The target is a DUF4864 domain-containing protein from Saccharospirillum: MRSLLLLLLCCQLLAAGVQAEDSDNALEDQFRNLITQQLSALRSGDAEAAWAWAHPNIKGRFLTADRFYTMIARQYQPLTEFSVIRFRELEAAGDNWMLPVWLRTDDDQQYLAVYVLSETNQGEWRIAGCQLAEYQPPGI

Our starting binder is a nanobody: QVQLQESGGGLVQAGGSLRLSCAASGSLGSPYFMGWYRQAPGKQREFVAISAGSLTNYAGSVKGRFTISRDNAKNTVYLQMNSLEPEDTAVYYCNVTQGFIQYWGQGTQVTVSA

Folding the sequences together gives this model.
Amino acid sequence: MRSLLLLLLCCQLLAAGVQAEDSDNALEDQFRNLITQQLSALRSGDAEAAWAWAHPNIKGRFLTADRFYTMIARQYQPLTEFSVIRFRELEAAGDNWMLPVWLRTDDDQQYLAVYVLSETNQGEWRIAGCQLAEYQPPGI
Amino acid sequence: QVQLQESGGGLVQAGGSLRLSCAASGSLGSPYFMGWYRQAPGKQREFVAISAGSLTNYAGSVKGRFTISRDNAKNTVYLQMNSLEPEDTAVYYCNVTQGFIQYWGQGTQVTVSA
């Protein structure tokens, strides 16, 4: 009975092979994903897909996906006409989060969209608001 | 219901300064954004400045001359306007945004004479 003492070294690799990410990094990746999916839906005119990422508080205010999309197209038009996005620094805001997104529209205008992420009563994160500002690069 | 009360407008000579303030009252959930917009006669309302958490952002035409600040305890936003030019003449509107809903003040007139 020879030859199974060489497998004892494999048990130590499971603890070393997994790097725990910071919980903020894991949340940020989730938020970037949420916002990217809603923006993609808005760009393509998919009102129901964009609506799916809205927080229940937003759903209570707008009532339907079509009303939400119509409001976005009228008051947040750059979110339907962007060609490039880049995420900025995530910021805590009490129990919520703010994530600024730089975007450039098809007509080469630049904007800063500041998203609010809020947790639902079921522990899910959803988009709870946005404010849009024209972006002016630093002068020097 | 959110109510906005603007103050601090007036007449000033070119090169002068004014400080606008806007107090928000009523039922505001957190977080919310505060900002300033302006509208000259016959023009569209244009962005001036926004305060969102630690972020501040300005229109290019006012950057370096205008400073936005916020007192969260008072739900109040300020606009310090320095080196005013005749082209800054407009009605200045306070804006509060929460959950994609925008609230507007009635505006305060700023007039800059040559």

The site spans a group of helices and a neighbouring set of strands. The binder's CDR3 places Phe100 among hydrophobic target residues such as Ile58, Phe62 and Met71, while CDR1 and CDR2 cover the strands around target Met98, Val114 and Gln131. Numbering is sequential along each chain, with no antibody scheme.

Every structure and effect described here is computed, and none is measured. Each design is compared with the parent sequence, meaning the best one so far.

## Design 1

We begin in CDR2 with S54R and N57H. Binder Ser54 hydrogen bonds to target Glu91, and binder Asn57 to the backbone of target Glu134. From what the model says, the pair likely enhances binding, so we carry both forward.

The new His57 rests against target Leu112 and Tyr135, while Arg54 finds no lasting partner. Binder Tyr37 and Gln102 gain hydrogen bonds to the target's Leu132 backbone and Tyr76, respectively. These gains may outweigh the lost contacts, though we cannot credit either replacement alone.

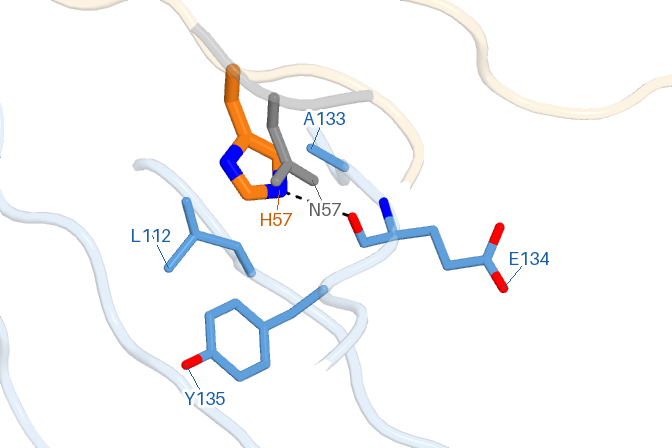
N57H near target Leu112, Glu134 and Tyr135, with the old side chain gray, the new one orange and target residues blue. Dashes in these pictures mark polar contacts in a single prediction; the description keeps to bonds found in a majority of the models.

## Design 2

Next come Y32A and L55F. Binder Tyr32 has no stable contact, and Leu55 touches target Val114. The pair seems to leave predicted affinity intact, and we keep the parent sequence.

Phe55 reaches target Glu91, Met98, Pro100 and Val114, so a broader footprint does not guarantee a better prediction.

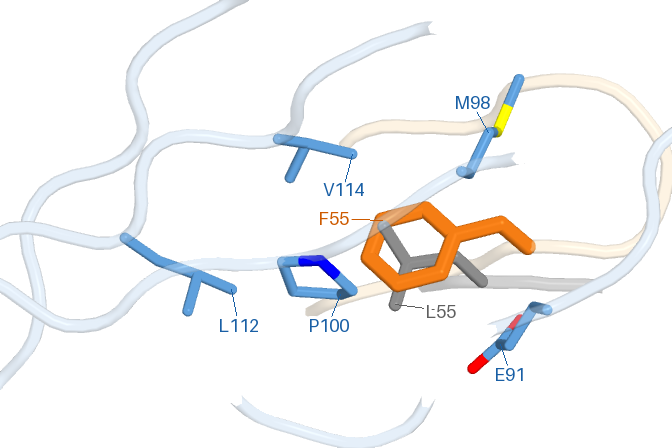
L55F beside target Glu91, Met98, Pro100 and Val114.

## Design 3

Now consider S30L and I101W. Binder Ser30 currently makes no regular contact, while Ile101 lies against target Arg61 and Phe62. As for these replacements, the binder ends up binding worse in the model.

Leu30 grazes target Asn57, and Trp101 adds target Ile58, but binder Gln102 loses its hydrogen bond. The larger ring may shift CDR3.

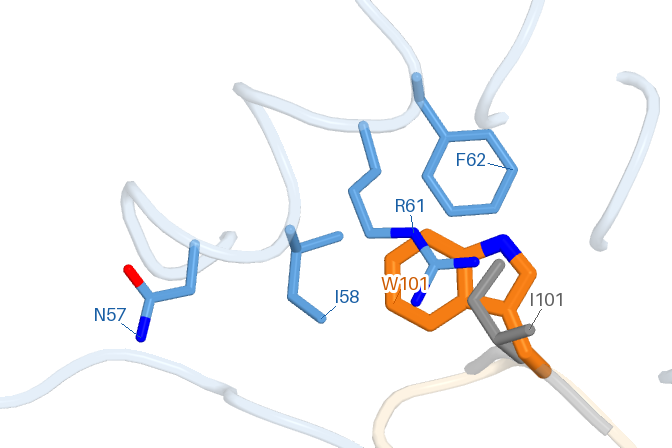
I101W beside target Ile58, Arg61 and Phe62.

## Design 4

Here we have G99D and F100Y. Binder Gly99 shares a backbone hydrogen bond with target Cys130, and Phe100 occupies the hydrophobic pocket. Checked in silico, this looks like a wash, so the parent sequence stays.

Asp99 trades the backbone bond for a salt bridge with target Arg61. Tyr100 loses contact with target Ile127 and the backbone bond to Tyr76. Gains and losses may cancel.

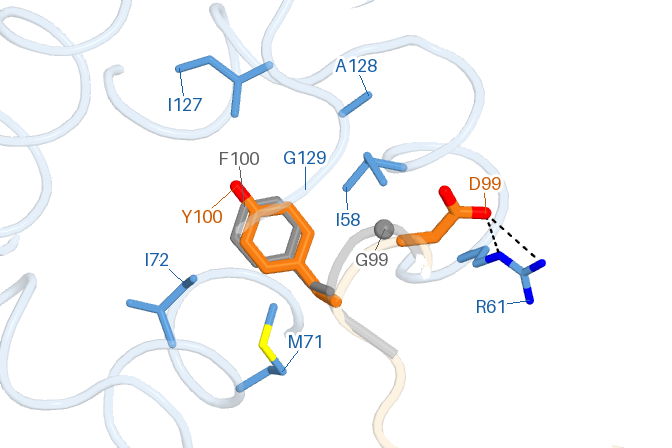
G99D and F100Y among target Ile58, Arg61, Met71 and Ile127.

## Design 5

This time G99D comes with F100W, again changing the glycine bonded to target Cys130 and the phenylalanine in the pocket. With this pair, the predicted affinity for the target rises, and both join the parent sequence.

Asp99 again pairs with target Arg61. Trp100 keeps the phenylalanine's contacts and adds target Leu79 and Tyr115. Only position 100 differs from the previous design, so tryptophan is favored over tyrosine, probably because it fills the pocket more completely.

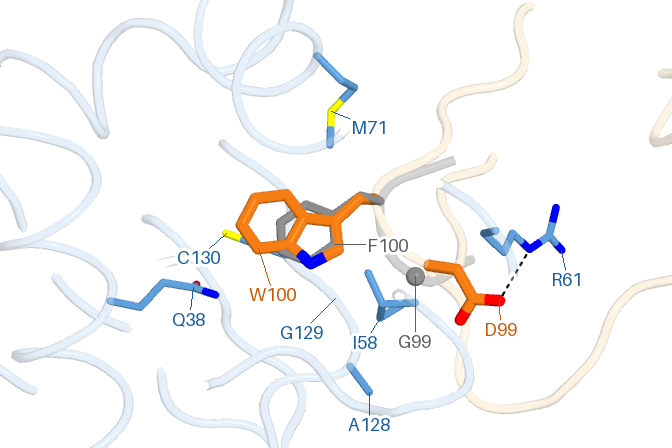
G99D and F100W among target Ile58, Arg61, Met71 and Cys130.

## Design 6

Take A52G and I101Y. Binder Ala52 touches target Met98, and Ile101 touches target Arg61 and Phe62. Predicted binding by this variant trails that of the parent sequence.

Gly52 only brushes Met98, while Tyr101 keeps the isoleucine's partners. The missing methyl group, a looser CDR2 or an awkward ring could each be responsible.

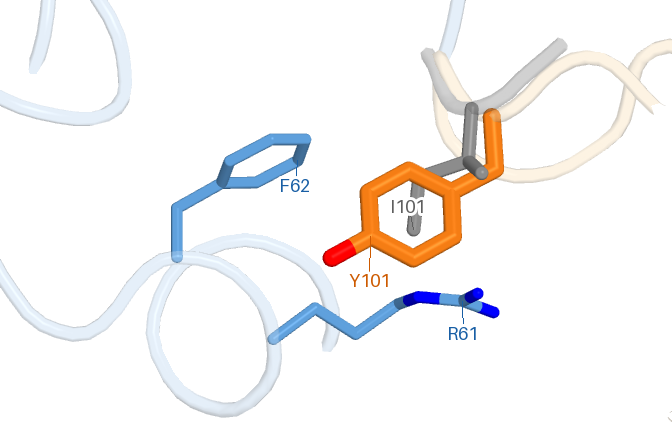
I101Y beside target Arg61 and Phe62.

## Design 7

We turn to P31A and D99W. Binder Pro31 sits on target Asn96 and Val116, while Asp99 touches target Ile58 and pairs with Arg61. From what the model says, this likely has no effect on binding, and the parent sequence stands.

Ala31 loses contact, but Trp99 spreads across target His55, Asn57, Ile58, Arg61 and Ala128. That packing may offset the loss of the salt bridge and the proline's contacts.

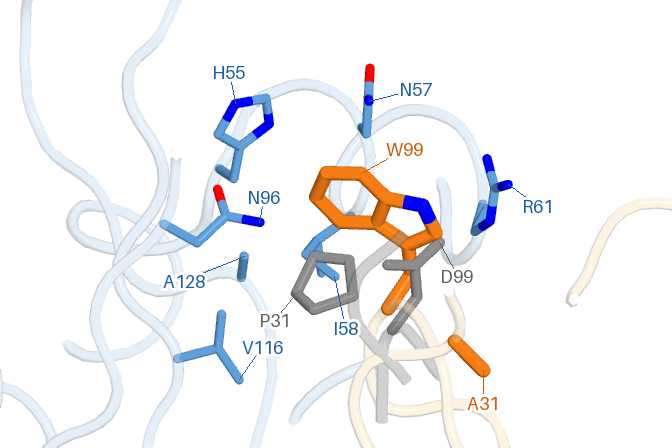
P31A and D99W with target His55, Arg61, Asn96 and Val116.

## Design 8

What about F33Y and Y103M? Binder Phe33 covers target Met98, Val114, Val116, Cys130 and Gln131, whereas Tyr103 just skims target Arg61. The pair seems to diminish predicted affinity.

Tyr33 hydrogen bonds to the Val114 backbone but leaves Met98, and Met103 has no stable partner. A hydroxyl may be costly to bury on this largely nonpolar patch, although position 103 could also matter.

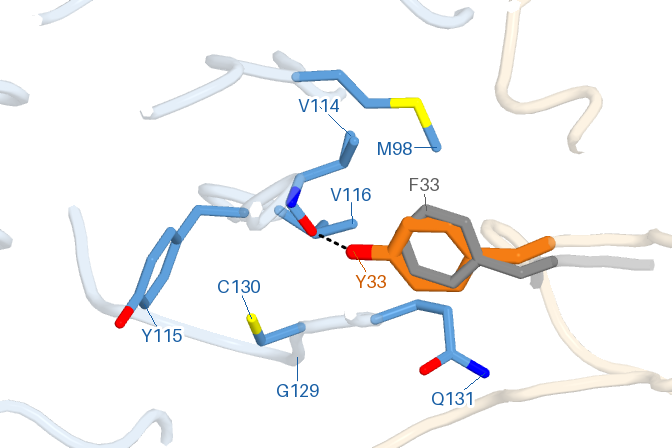
F33Y over target Met98, Val114, Val116 and Gln131.

## Design 9

This design combines P31S and T97L. Binder Pro31 touches target Asn96 and Val116, and Thr97 both touches and hydrogen bonds to target Gln131. As for this pair, the binder ends up binding far worse in the prediction.

Ser31 bonds to Asn96 but leaves Val116. Leu97 lies against target Cys130 and Gln131 without the hydrogen bond. Putting a nonpolar group where the glutamine had a polar partner is one plausible cost.

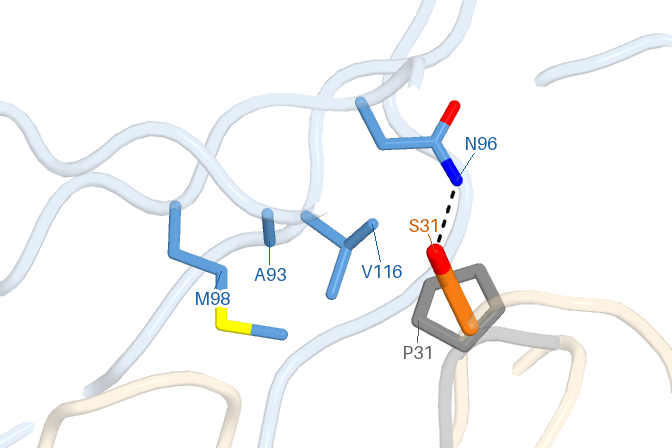
P31S near target Asn96, Met98 and Val116.

## Design 10

Next are I50P and W100S. Binder Ile50 rests on target Gln131, and Trp100 fills the pocket. Checked in silico, this looks like a major downgrade.

Pro50 loses contact, and Ser100 retains only target Tyr76. Emptying the pocket is a likely cause, and proline may also distort the start of CDR2.

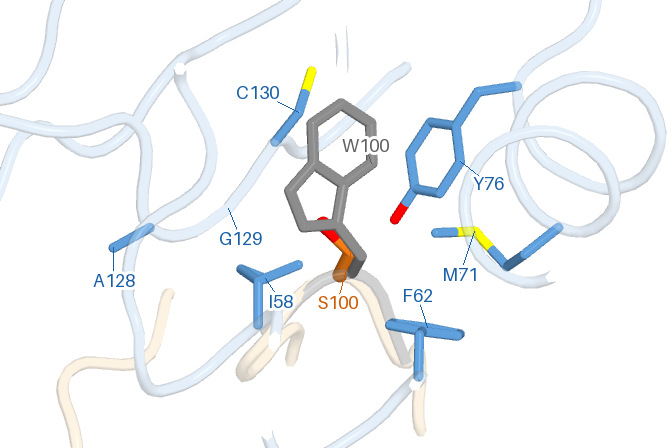
W100S among target Ile58, Phe62, Met71 and Tyr76.

## Design 11

Now we pair W100F with I101P, changing the binder's pocket residue and its neighbour on target Arg61 and Phe62. With these replacements, the predicted affinity falls sharply.

Phe100 no longer reaches target Leu79 or Tyr115, and neither new residue touches Phe62. The smaller ring and proline's constrained backbone may both spoil the fit.

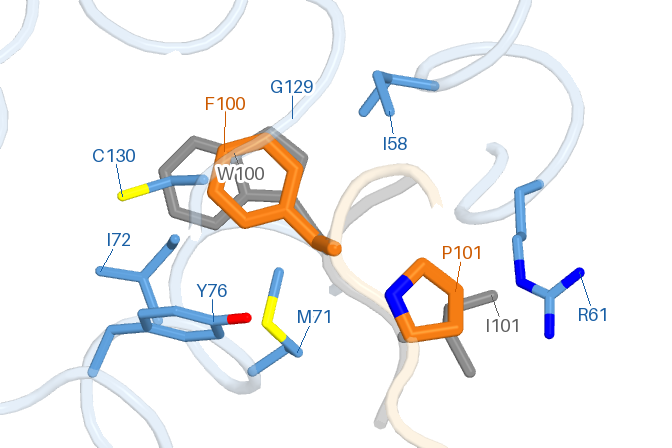
W100F and I101P near target Ile58, Arg61, Met71 and Tyr76.

## Design 12

W100F returns, this time with Q98Y. Binder Trp100 sits in the pocket, while Gln98 has no consistent partner. Modelled binding by this variant trails that of the parent sequence.

Tyr98 only grazes target Arg61, and Phe100 again misses target Leu79 and Tyr115. This fits a preference for tryptophan, and the smaller drop suggests that Pro101 added to the previous loss.

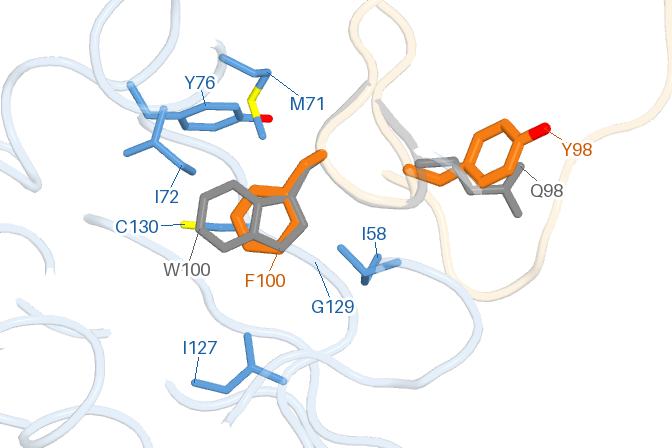
W100F and Q98Y with target Ile58, Met71, Tyr76 and Ile127.

## Design 13

Consider D99Y and I101G. Binder Asp99 engages target Ile58 and Arg61, and Ile101 covers target Arg61 and Phe62. From what the model says, the pair likely diminishes binding greatly.

Tyr99 exchanges the salt bridge for contacts including target His55, Asn57 and Ala128. Gly101 hardly reaches the target, and binder Trp100 loses its hold on target Ile58 and its bond to Tyr76. Since design 7 tolerates an aromatic residue at 99, the glycine is the likelier cause.

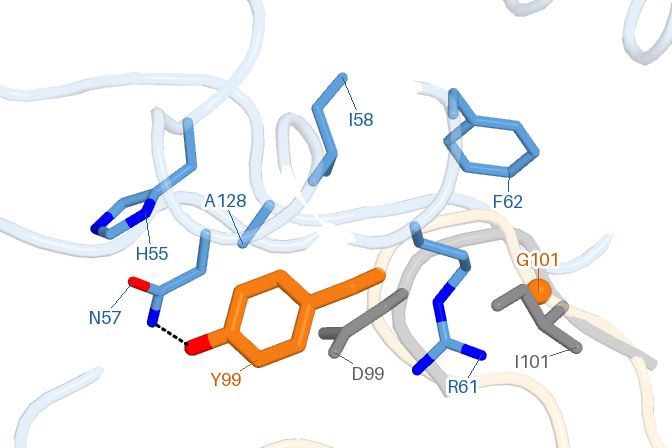
D99Y and I101G near target His55, Asn57, Arg61 and Phe62.

## Design 14

Here F33T and Y103L replace the binder's ring on the target strands and the tyrosine that skims target Arg61. They seem to diminish predicted affinity.

Thr33 hydrogen bonds to target Gln131 but gives up the hydrophobic patch, and Leu103 makes no lasting contact. Lost packing is a reasonable explanation, though we again cannot separate the two positions.

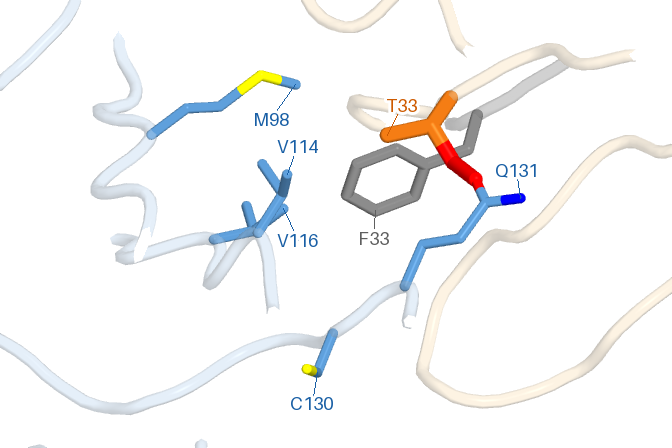
F33T over target Met98, Val114, Val116 and Gln131.

## Design 15

We move to P31V and I50W. Binder Pro31 touches target Asn96 and Val116, and Ile50 touches target Gln131. As for this pair, the binder ends up binding better in the model, and both are carried forward.

Val31 adds target Met98, Trp50 adds target Val114, and binder Ser30 bonds to Asn96. Binder Tyr37, Asn95 and Gln102 lose hydrogen bonds, so fuller hydrophobic coverage of the strands may be worth more than those bonds.

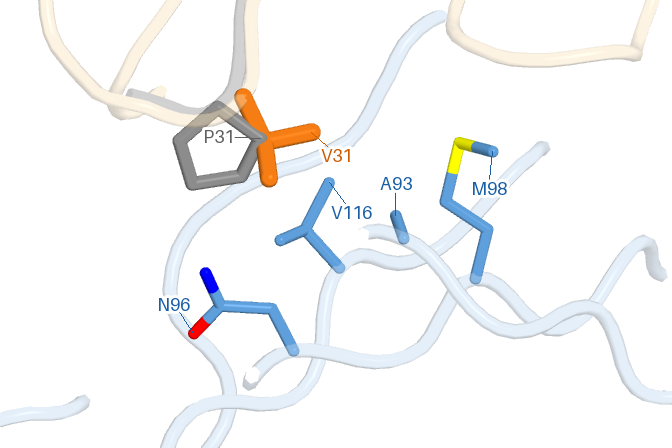
P31V near target Asn96, Met98 and Val116.

## Design 16

Now take V31R and Y103L. Binder Val31 lies on target Asn96, Met98 and Val116, and Tyr103 brushes target Arg61. Checked in silico, this looks like a downgrade.

Arg31 leaves Met98, binder Ser30 loses its hydrogen bond, and Leu103 has no stable partner. A long, charged side chain may suit this patch poorly, but losing Tyr103 could contribute too.

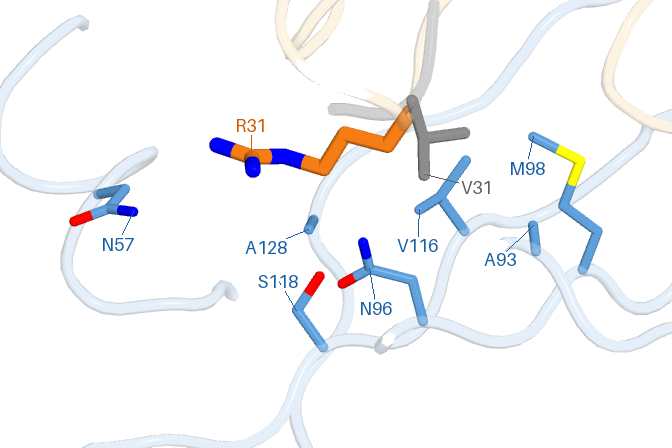
V31R near target Asn96, Met98 and Val116.

## Design 17

This design has D99W and W100H. Binder Asp99 touches target Ile58 and forms the salt bridge with Arg61, while Trp100 fills the pocket. With this pair, the predicted affinity falls steeply.

Trp99 lies along target His55, Asn57, Ile58 and Ala128, without the salt bridge. His100 hydrogen bonds to target Tyr76 but misses Phe68, Ile72, Leu79, Tyr115 and Ile127. Given design 7, the smaller, more polar ring at 100 is the stronger suspect.

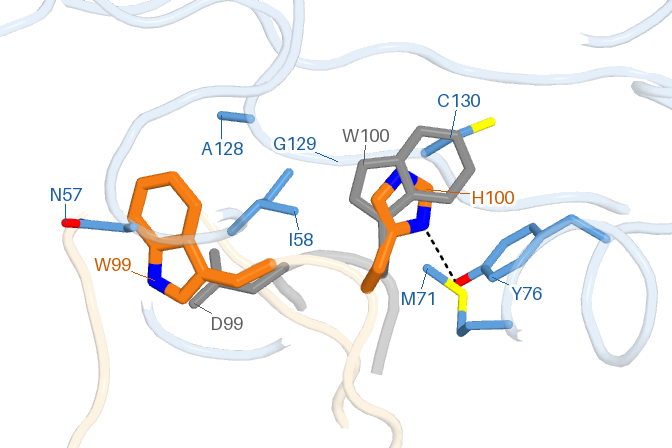
D99W and W100H among target Asn57, Ile58, Met71 and Tyr76.

## What the target wants

The best design overall carries P31V, I50W, S54R, N57H, G99D and F100W. It is predicted to bind far better than the starting nanobody, and its interface is modelled with confidence.

Its sequence is: QVQLQESGGGLVQAGGSLRLSCAASGSLGSVYFMGWYRQAPGKQREFVAWSAGRLTHYAGSVKGRFTISRDNAKNTVYLQMNSLEPEDTAVYYCNVTQDWIQYWGQGTQVTVSA

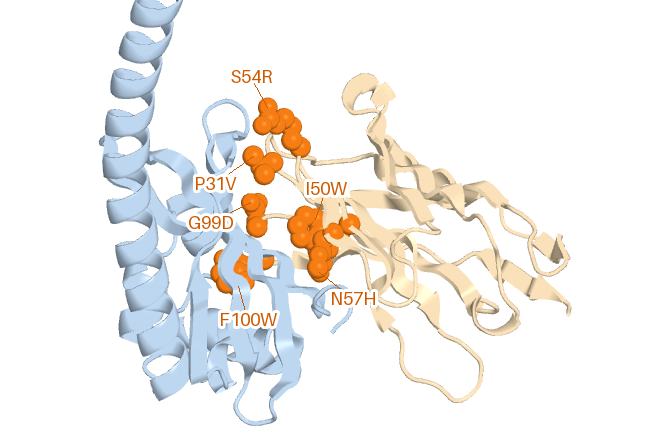
The final complex, with the target pale blue, the binder pale orange and the changed side chains as orange spheres.

The predictions favor a large hydrophobic anchor at binder position 100, where tryptophan reaches target Leu79 and Tyr115. Beside it, they favor isoleucine at 101 against target Arg61 and Phe62. Aspartate at 99 complements Arg61, although tryptophan is tolerated in one pairing.

Over the strands, they favor nonpolar coverage by binder Val31, Phe33 and Trp50, with Thr97 as a polar partner for target Gln131. In the final model, binder Arg54 forms a salt bridge with target Glu91, and His57 lies against target Leu112 and Tyr135.

Because the replacements come in pairs, most individual preferences remain inferences. With that caution, the predictions argue against small or polar residues at 100, against proline, glycine or bulky rings at 101, and against giving up binder Phe33, Thr97 or Tyr103.